User: The target is the cysteine-rich domain-containing E3 ubiquitin-protein ligase CHFR from Mesangiospermae: MISQHHISVLPDTVHGGNTYEKDVTERCMHQSGKTLQALISEWISKFDNKELDRSRLQLNNVDAITSRTYVCNHCYNKFIDFLVYWFRISTPRHLLPPDAANRDSCWYGFMCRTQHHRPDHARKLNHVCRPTRGNP
The starting nanobody, numbered sequentially like the target, is: QVQLQESGGGLVEAGGSLRLSCLGSGLISSLYETGWFRQAPGKEREFVASITSRDGRTNYADSVKGRFTISRDNAKNTVYLQMSSLKPEDTAVYYCAGQSLDGDMVWGQGTQVTVSS

Predicted structure:
């Protein structure tokens, strides 16, 4: 079950594999003073309470998923990526690290492909955001 | 490095038309994508329209679809926003902007568009 997973480190797949954005998120989580497990448990509660738009969660039968659903490791990593995205977009600007706080958003947001092969692009623009051109 | 300068803003009556121009001081075609954003007083800046340099694909915010047309003229190094059927809600400062593949973002200084009722 999703709720019974123990998590001590973010998967490398978070933020679509953008290691700079993962590092920013890890710093935000560390600054919170809570353990990763505590933070993830809080966001799982919001998910179960239907407080999060599920349309971006790329899993089968997404509307039926709860914290009691059994999922494979790959599906669990996708679920964690989804929750971590919501944690990041919910973080106020003043709680972001200075190197991340004032970046312009990439027009392709979380769908950007360039972030995977151009390190300067991946770092210079915010990729933890919706595409400017609408939701895919 | 590309710099962008808008022109063509002004006062126009509701239902009217206005054409904005964005002139580059370097090749606009060196940007991956060029477009327009707008910001009304007390509101966050919002996307209006964009056009890609390689193949001219366009995109529009839902609020302007069917009324605004983005185009470019590479010979004049200029991107245009043709605005039609203007509404008071279109009143804003309009910014030309571009995004490069290297992660650089460039912004113009903005041009005021005021639509009177």
């Amino acid at each position: 079950m999703i709720s019974q997973h123990h998590i001590s480190v973010l998967p490398d797949t978070v933020h679509g594999g953008n290691t700079y954005e993962k590092d920013v998120t890890e710093r935000c989580m560390h600054q919170s003073g809570k353990t990763l497990q505590a933070l993830i448990s809080e966001w799982i509660s919001k998910f179960d309470n239907k407080e999060l738009d599920r349309s971006r969660l790329q899993l089968n039968n997404v509307d039926a998923i709860t914290s009691r659903t059994y999922v494979c490791n790959h599906c669990y990593n996708k679920f964690i990526d989804f929750l971590v995205y919501w944690f990041r977009i919910s973080t106020p600007r003043h709680l972001l690290p200075p190197d991340a706080a004032n970046r312009d958003s990439c027009w392709y947001g979380f769908m950007c492909r360039t972030q995977h092969h151009r390190p300067d692009h991946a770092r210079k623009l915010n990729h933890v955001c919706r595409p400017t051109r609408g939701n895919p | 490095q590309v710099q962008l300068q808008e022109s063509g803003g002004g006062l126009v009556e509701a239902g009217g038309s206005l054409r904005l121009s964005c002139l580059g001081s370097g090749l606009i075609s060196s940007l991956y994508e060029t477009g327009w954003f707008r910001q009304a007083p007390g509101k966050e800046r919002e996307f209006v329209a964009s056009i890609t340099s390689r193949d001219g694909r366009t995109n529009y915010a839902d609020s302007v679809k069917g009324r605004f047309t983005i185009s470019r003229d590479n010979a004049k190094n200029t991107v245009y926003l043709q605005m039609s059927s203007l509404k008071p809600e279109d009143t804003a400062v309009y910014y030309c902007a571009g995004q490069s593949l290297d992660g650089d973002m460039v912004w113009g200084q903005g041009t005021q568009v005021t639509v009177s009722s």
All structures and outcomes here are computed predictions, untested by experiment.

Does E33Q with S50W weaken or strengthen the predicted association?

Model: It weakens it greatly, leaving no reliable pose. Binder Glu33 in CDR1 forms a salt bridge with target Arg133 and a hydrogen bond to Tyr108, and both it and Ser50 in CDR2 lie against target Trp107. Lost charge or crowding by the new tryptophan could be responsible.

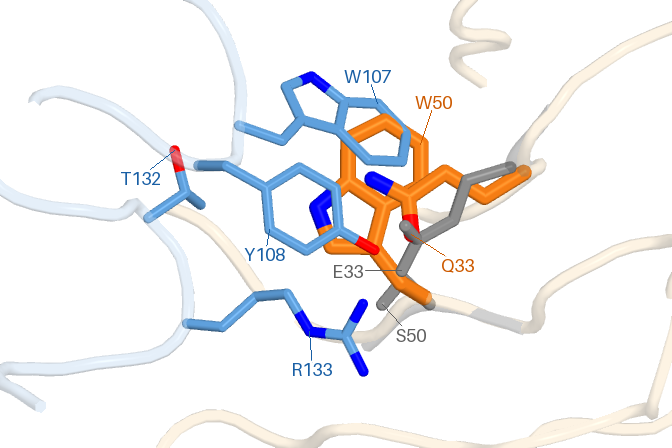
E33Q and S50W overlaid on the earlier pose near target Trp107, Tyr108 and Arg133, with old side chains gray, new ones orange and target residues blue. Only one of the repeated predictions is pictured each time, with dashes for its possible hydrogen bonds; the text counts only contacts that most of the models share.

User: Is L101F expected to keep, gain or lose binding?

Model: It is likely to lose a great deal. Binder Leu101 in CDR3 rests on target Arg118, and its backbone hydrogen-bonds to His121. The variant has no dependable pose to show why phenylalanine fares badly in this design.

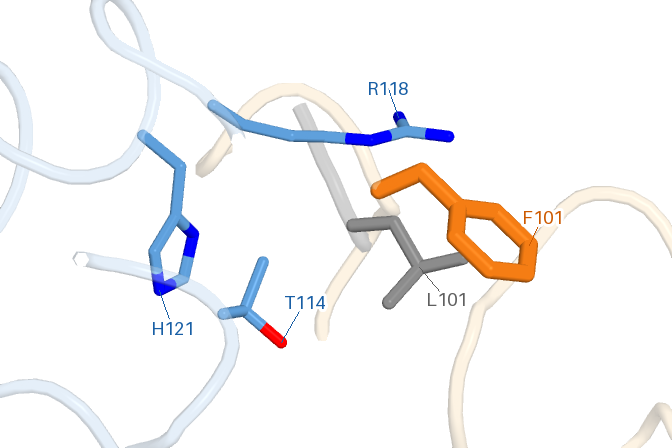
L101F beside target Thr114, Arg118 and His121.

User: Does T52S compromise predicted binding?

Model: Yes, severely, and the complex becomes uncertain. Binder Thr52 in CDR2 only grazes target Tyr108 and Arg133, so its contacts do not explain why losing a methyl group costs so much.

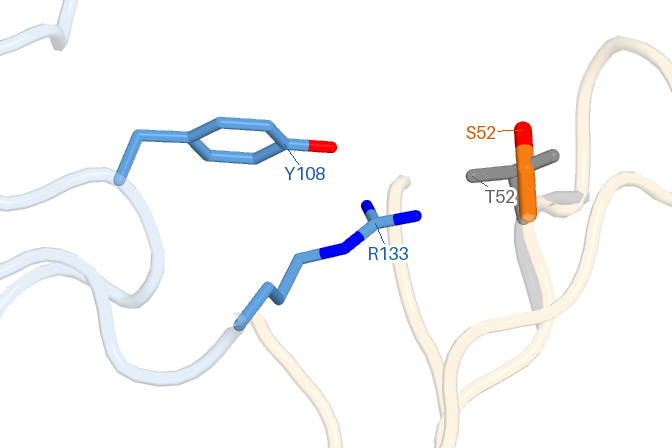
T52S overlaid on the earlier pose near target Tyr108 and Arg133.

User: How does Y32R with T34I alter the modelled interaction?

Model: It leaves it about as strong, so the starting design stays. In CDR1, Arg32 lies against target Tyr108 as the tyrosine does and adds a hydrogen bond to Thr114. Binder position 34 just brushes target Trp107 either way.

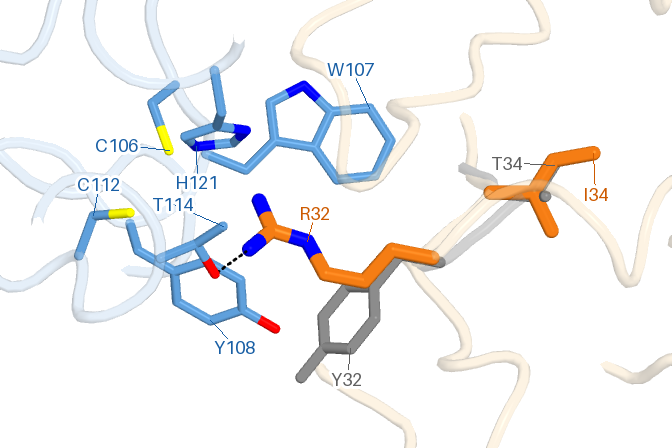
Y32R and T34I near target Trp107, Tyr108, Thr114 and His121.

User: Is Y32R with E33D predicted to give a stronger binder or a weaker one?

Model: A stronger one, and both mutations carry forward. Binder Arg32 keeps the packing on target Tyr108 and hydrogen-bonds to Thr114 and His121. The shorter Asp33 gives up the salt bridge to target Arg133, but retains its hydrogen bond to Tyr108 and packs against both that ring and Trp107.

Binder Ala97 also gains contact with target Trp107, and the backbone of binder Ser100 bonds to His121. Since Y32R brings no gain alongside T34I, the shorter acid may help the loops settle, though neither mutation is tested alone.

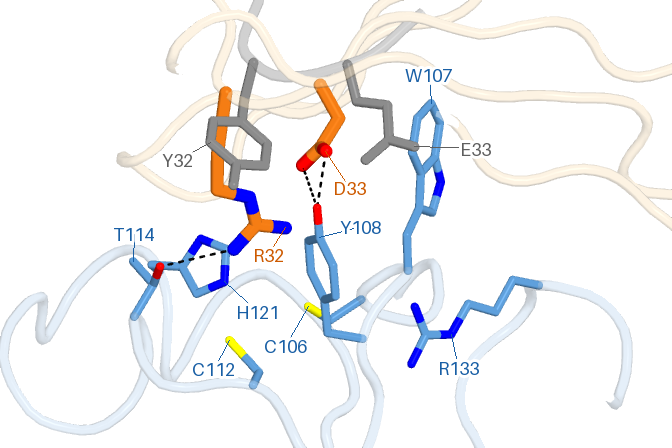
Y32R and E33D near target Trp107, Tyr108, Thr114, His121 and Arg133.

User: Is R32S with G103E deleterious to predicted binding?

Model: Yes, strongly, and no convincing pose remains. Serine is probably too short to replace binder Arg32's bonds to target Thr114 and His121. Glutamate also adds bulk and charge in CDR3, where Gly103 skims target His121, Lys124 and Leu125. Either could account for the loss.

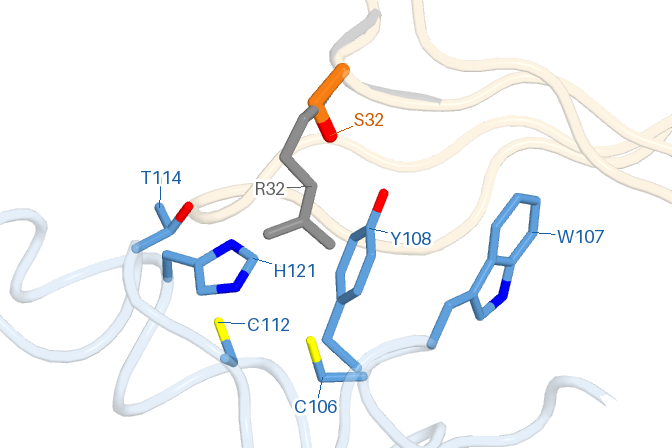
R32S overlaid on the earlier pose near target Tyr108, Thr114 and His121.

User: Does R57L with G103N weaken or strengthen the modelled association?

Model: It weakens it sharply, with no trustworthy pose. Binder Arg57 in CDR2 has only marginal contact with target Tyr108. Gly103 may need to stay small or flexible beside the target's His121 helix, but the two effects cannot be separated.

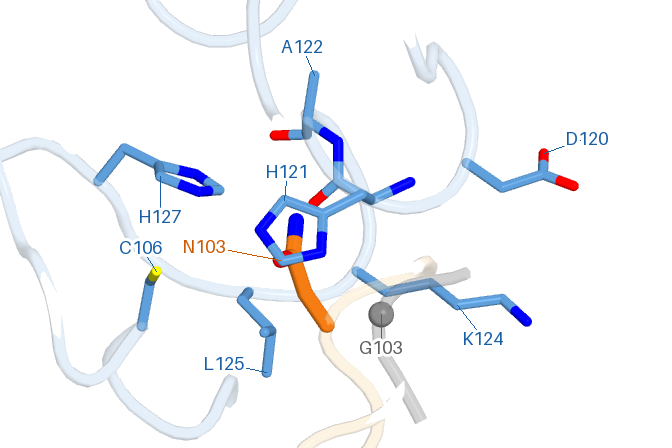
G103N overlaid on the earlier pose near target His121, Lys124 and Leu125.

User: Is L101F, now added to Y32R and E33D, expected to keep, gain or lose binding?

Model: It is likely to gain binding, and this becomes the best design so far. Like leucine, binder Phe101 rests on target Arg118 and bonds to His121 through its backbone. An aromatic face can suit arginine's flat, charged group. The same mutation does badly in the starting design, so its benefit appears to depend on the CDR1 changes.

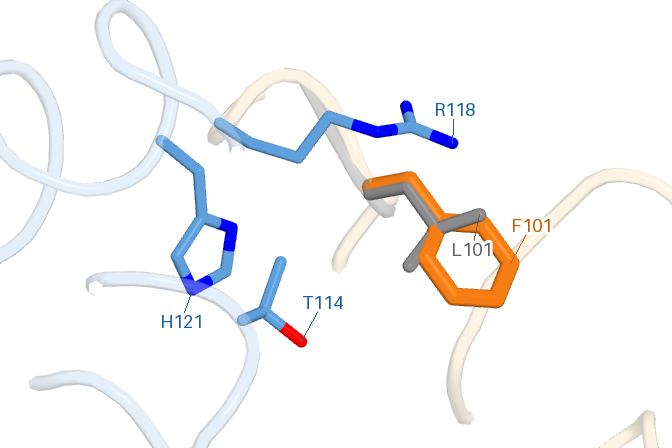
L101F near target Thr114, Arg118 and His121.

User: Does D102L with M105F compromise predicted binding relative to the best design so far?

Model: Yes, heavily, and the binder has no reliable placement. In CDR3, leucine cannot replace Asp102's salt bridge to target Arg118. A rigid phenylalanine may also fit poorly where binder Met105 lies against target Asp104 and Trp107.

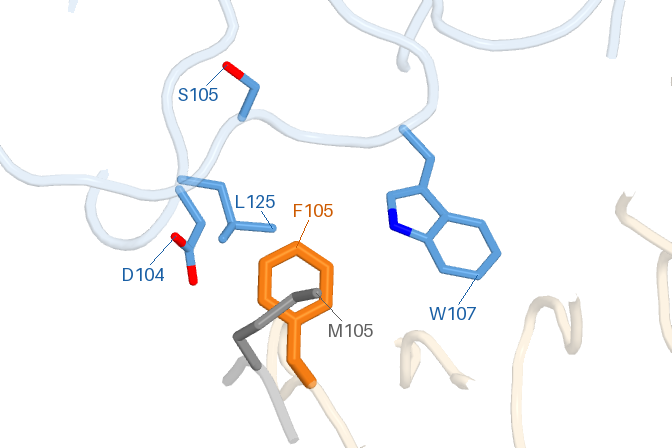
M105F near target Asp104, Trp107 and Leu125.

User: How does N59L with M105S alter the modelled interaction?

Model: It enhances it, and both mutations are kept. In CDR2, Asn59 only grazes target Gly134, whereas Leu59 packs against Gly134 and Asn135. Binder Ser105 gives up methionine's contact with target Trp107 but hydrogen-bonds to target Asp104, as the binder's own Trp107 now does too. Binder Gln99 trades packing on target Cys106 for Leu125. Better packing at 59 and a polar partner for the acid could both contribute.

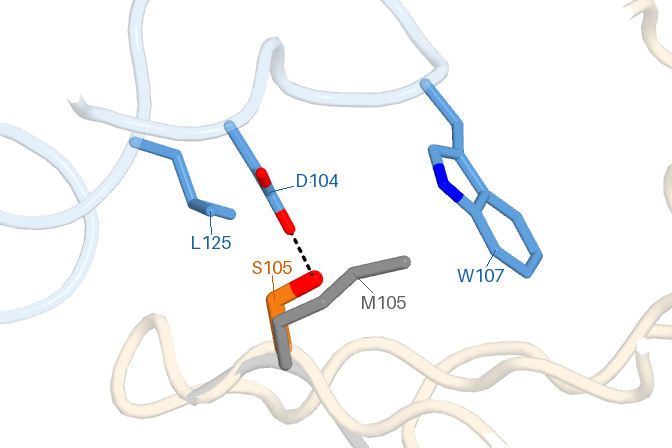
M105S near target Asp104, Trp107 and Leu125.

User: Is G35Y with G98D predicted to give a stronger binder or a weaker one?

Model: A far weaker one, without a credible pose. Binder Gly35 in CDR1 and Gly98 in CDR3 both lightly touch target Trp107. Their lack of side chains may leave room for its ring, which tyrosine or aspartate could crowd.

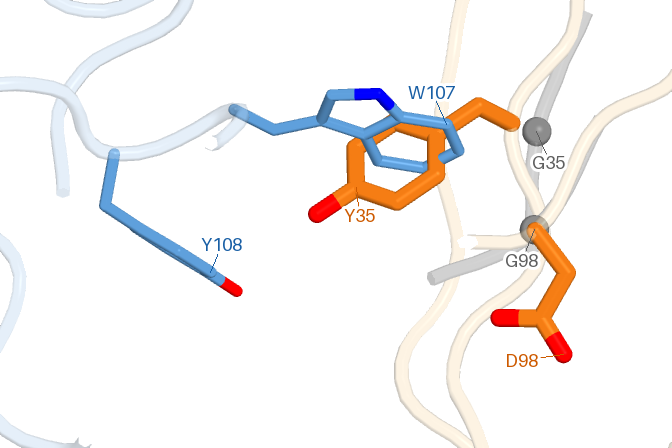
G35Y and G98D overlaid on the earlier pose near target Trp107 and Tyr108.

User: Is L59G with S100V deleterious to predicted binding?

Model: Yes, very. Binder Gly59 loses leucine's packing on target Gly134 and Asn135 and only brushes Arg133, while Val100 keeps the backbone bond to target His121. Binder Ser50 gains a hydrogen bond to target Arg133, but binder Asp102 ends up near the like-charged target Asp120. Lost packing and repulsion are both plausible causes.

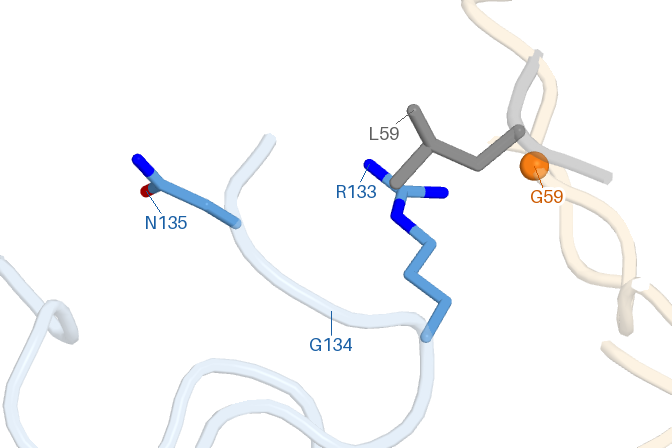
L59G near target Arg133, Gly134 and Asn135.

User: Does G35R with G103P weaken or strengthen the predicted association?

Model: It weakens it drastically, leaving the pose unresolved. Arginine at binder position 35 may crowd target Trp107. In the best design so far, Gly103's backbone hydrogen-bonds to target His121, and proline, being rigid and lacking an amide hydrogen, could disrupt that.

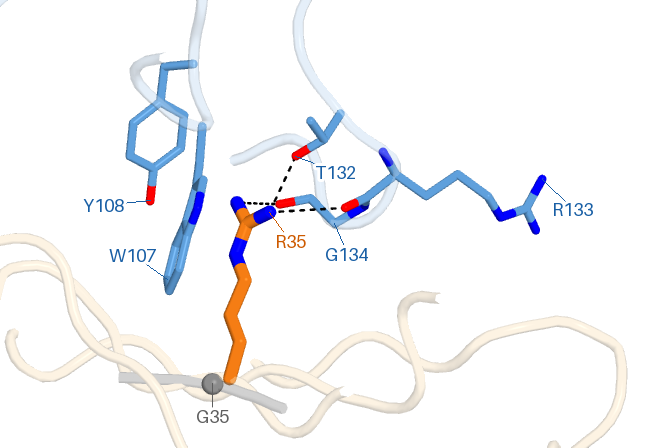
G35R near target Trp107, Tyr108 and Arg133.

User: Is R57E expected to keep, gain or lose binding?

Model: It is likely to keep it at about the same level, and the mutation is not carried forward. Neither arginine nor glutamate at binder position 57 makes lasting contact with the target, which probably explains why reversing the charge matters so little.

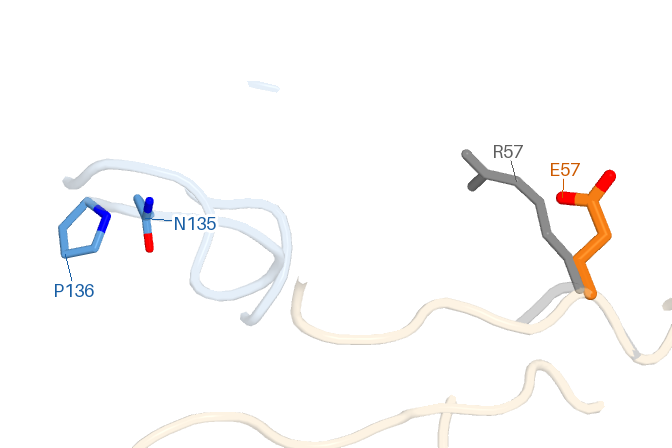
R57E near target Asn135 and Pro136.

User: Does Q99M with F101I compromise predicted binding?

Model: Yes, badly, with no dependable pose. Binder Gln99 in CDR3 hydrogen-bonds to the backbone of target Ser105 and Trp107 and packs on Trp107 and Leu125. Methionine lacks its polar amide, and isoleucine removes Phe101's aromatic face from target Arg118. Either loss could matter.

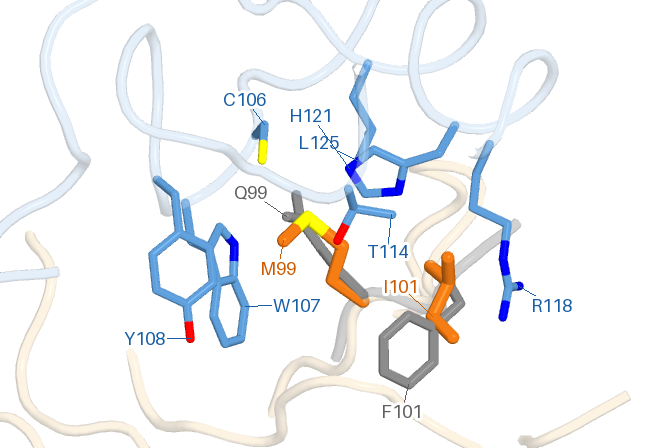
Q99M and F101I overlaid on the earlier pose near target Trp107, Arg118, His121 and Leu125.

User: Which design is best overall, and what does this target want from a binder?

Model: The best carries Y32R, E33D, N59L, L101F and M105S, and is predicted to bind far better than the start, with a confidently modelled interface: QVQLQESGGGLVEAGGSLRLSCLGSGLISSLRDTGWFRQAPGKEREFVASITSRDGRTLYADSVKGRFTISRDNAKNTVYLQMSSLKPEDTAVYYCAGQSFDGDSVWGQGTQVTVSS

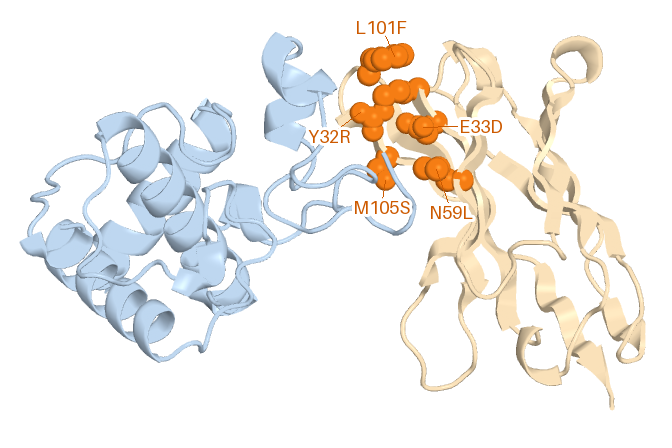
The final complex, with the target pale blue, the binder pale orange and side chains that differ from the start as orange spheres.

The predictions favor a close fit around target Trp107 and Tyr108, made by binder Asp33, Phe37, Ser50, Ala97 and Gln99. Long, polar Arg32 lies on Tyr108 and reaches target Thr114 and His121.

In CDR3, they favor an aromatic residue at 101 against target Arg118, given Arg32 and Asp33, and a backbone able to bond to His121. The binder's acids at 102 and 104 pair with target Arg118 and Lys124, and a small polar residue at 105 suits target Asp104. Near the target's C-terminus, binder Leu59 and framework Phe47 supply hydrophobic packing, and Asp62 pairs with target Arg133.

The predictions argue against T52S and against replacing binder glycines 35, 98 and 103 or the polar groups of Gln99 and Asp102. Apart from T52S, those warnings come from paired mutations, so individual blame is uncertain.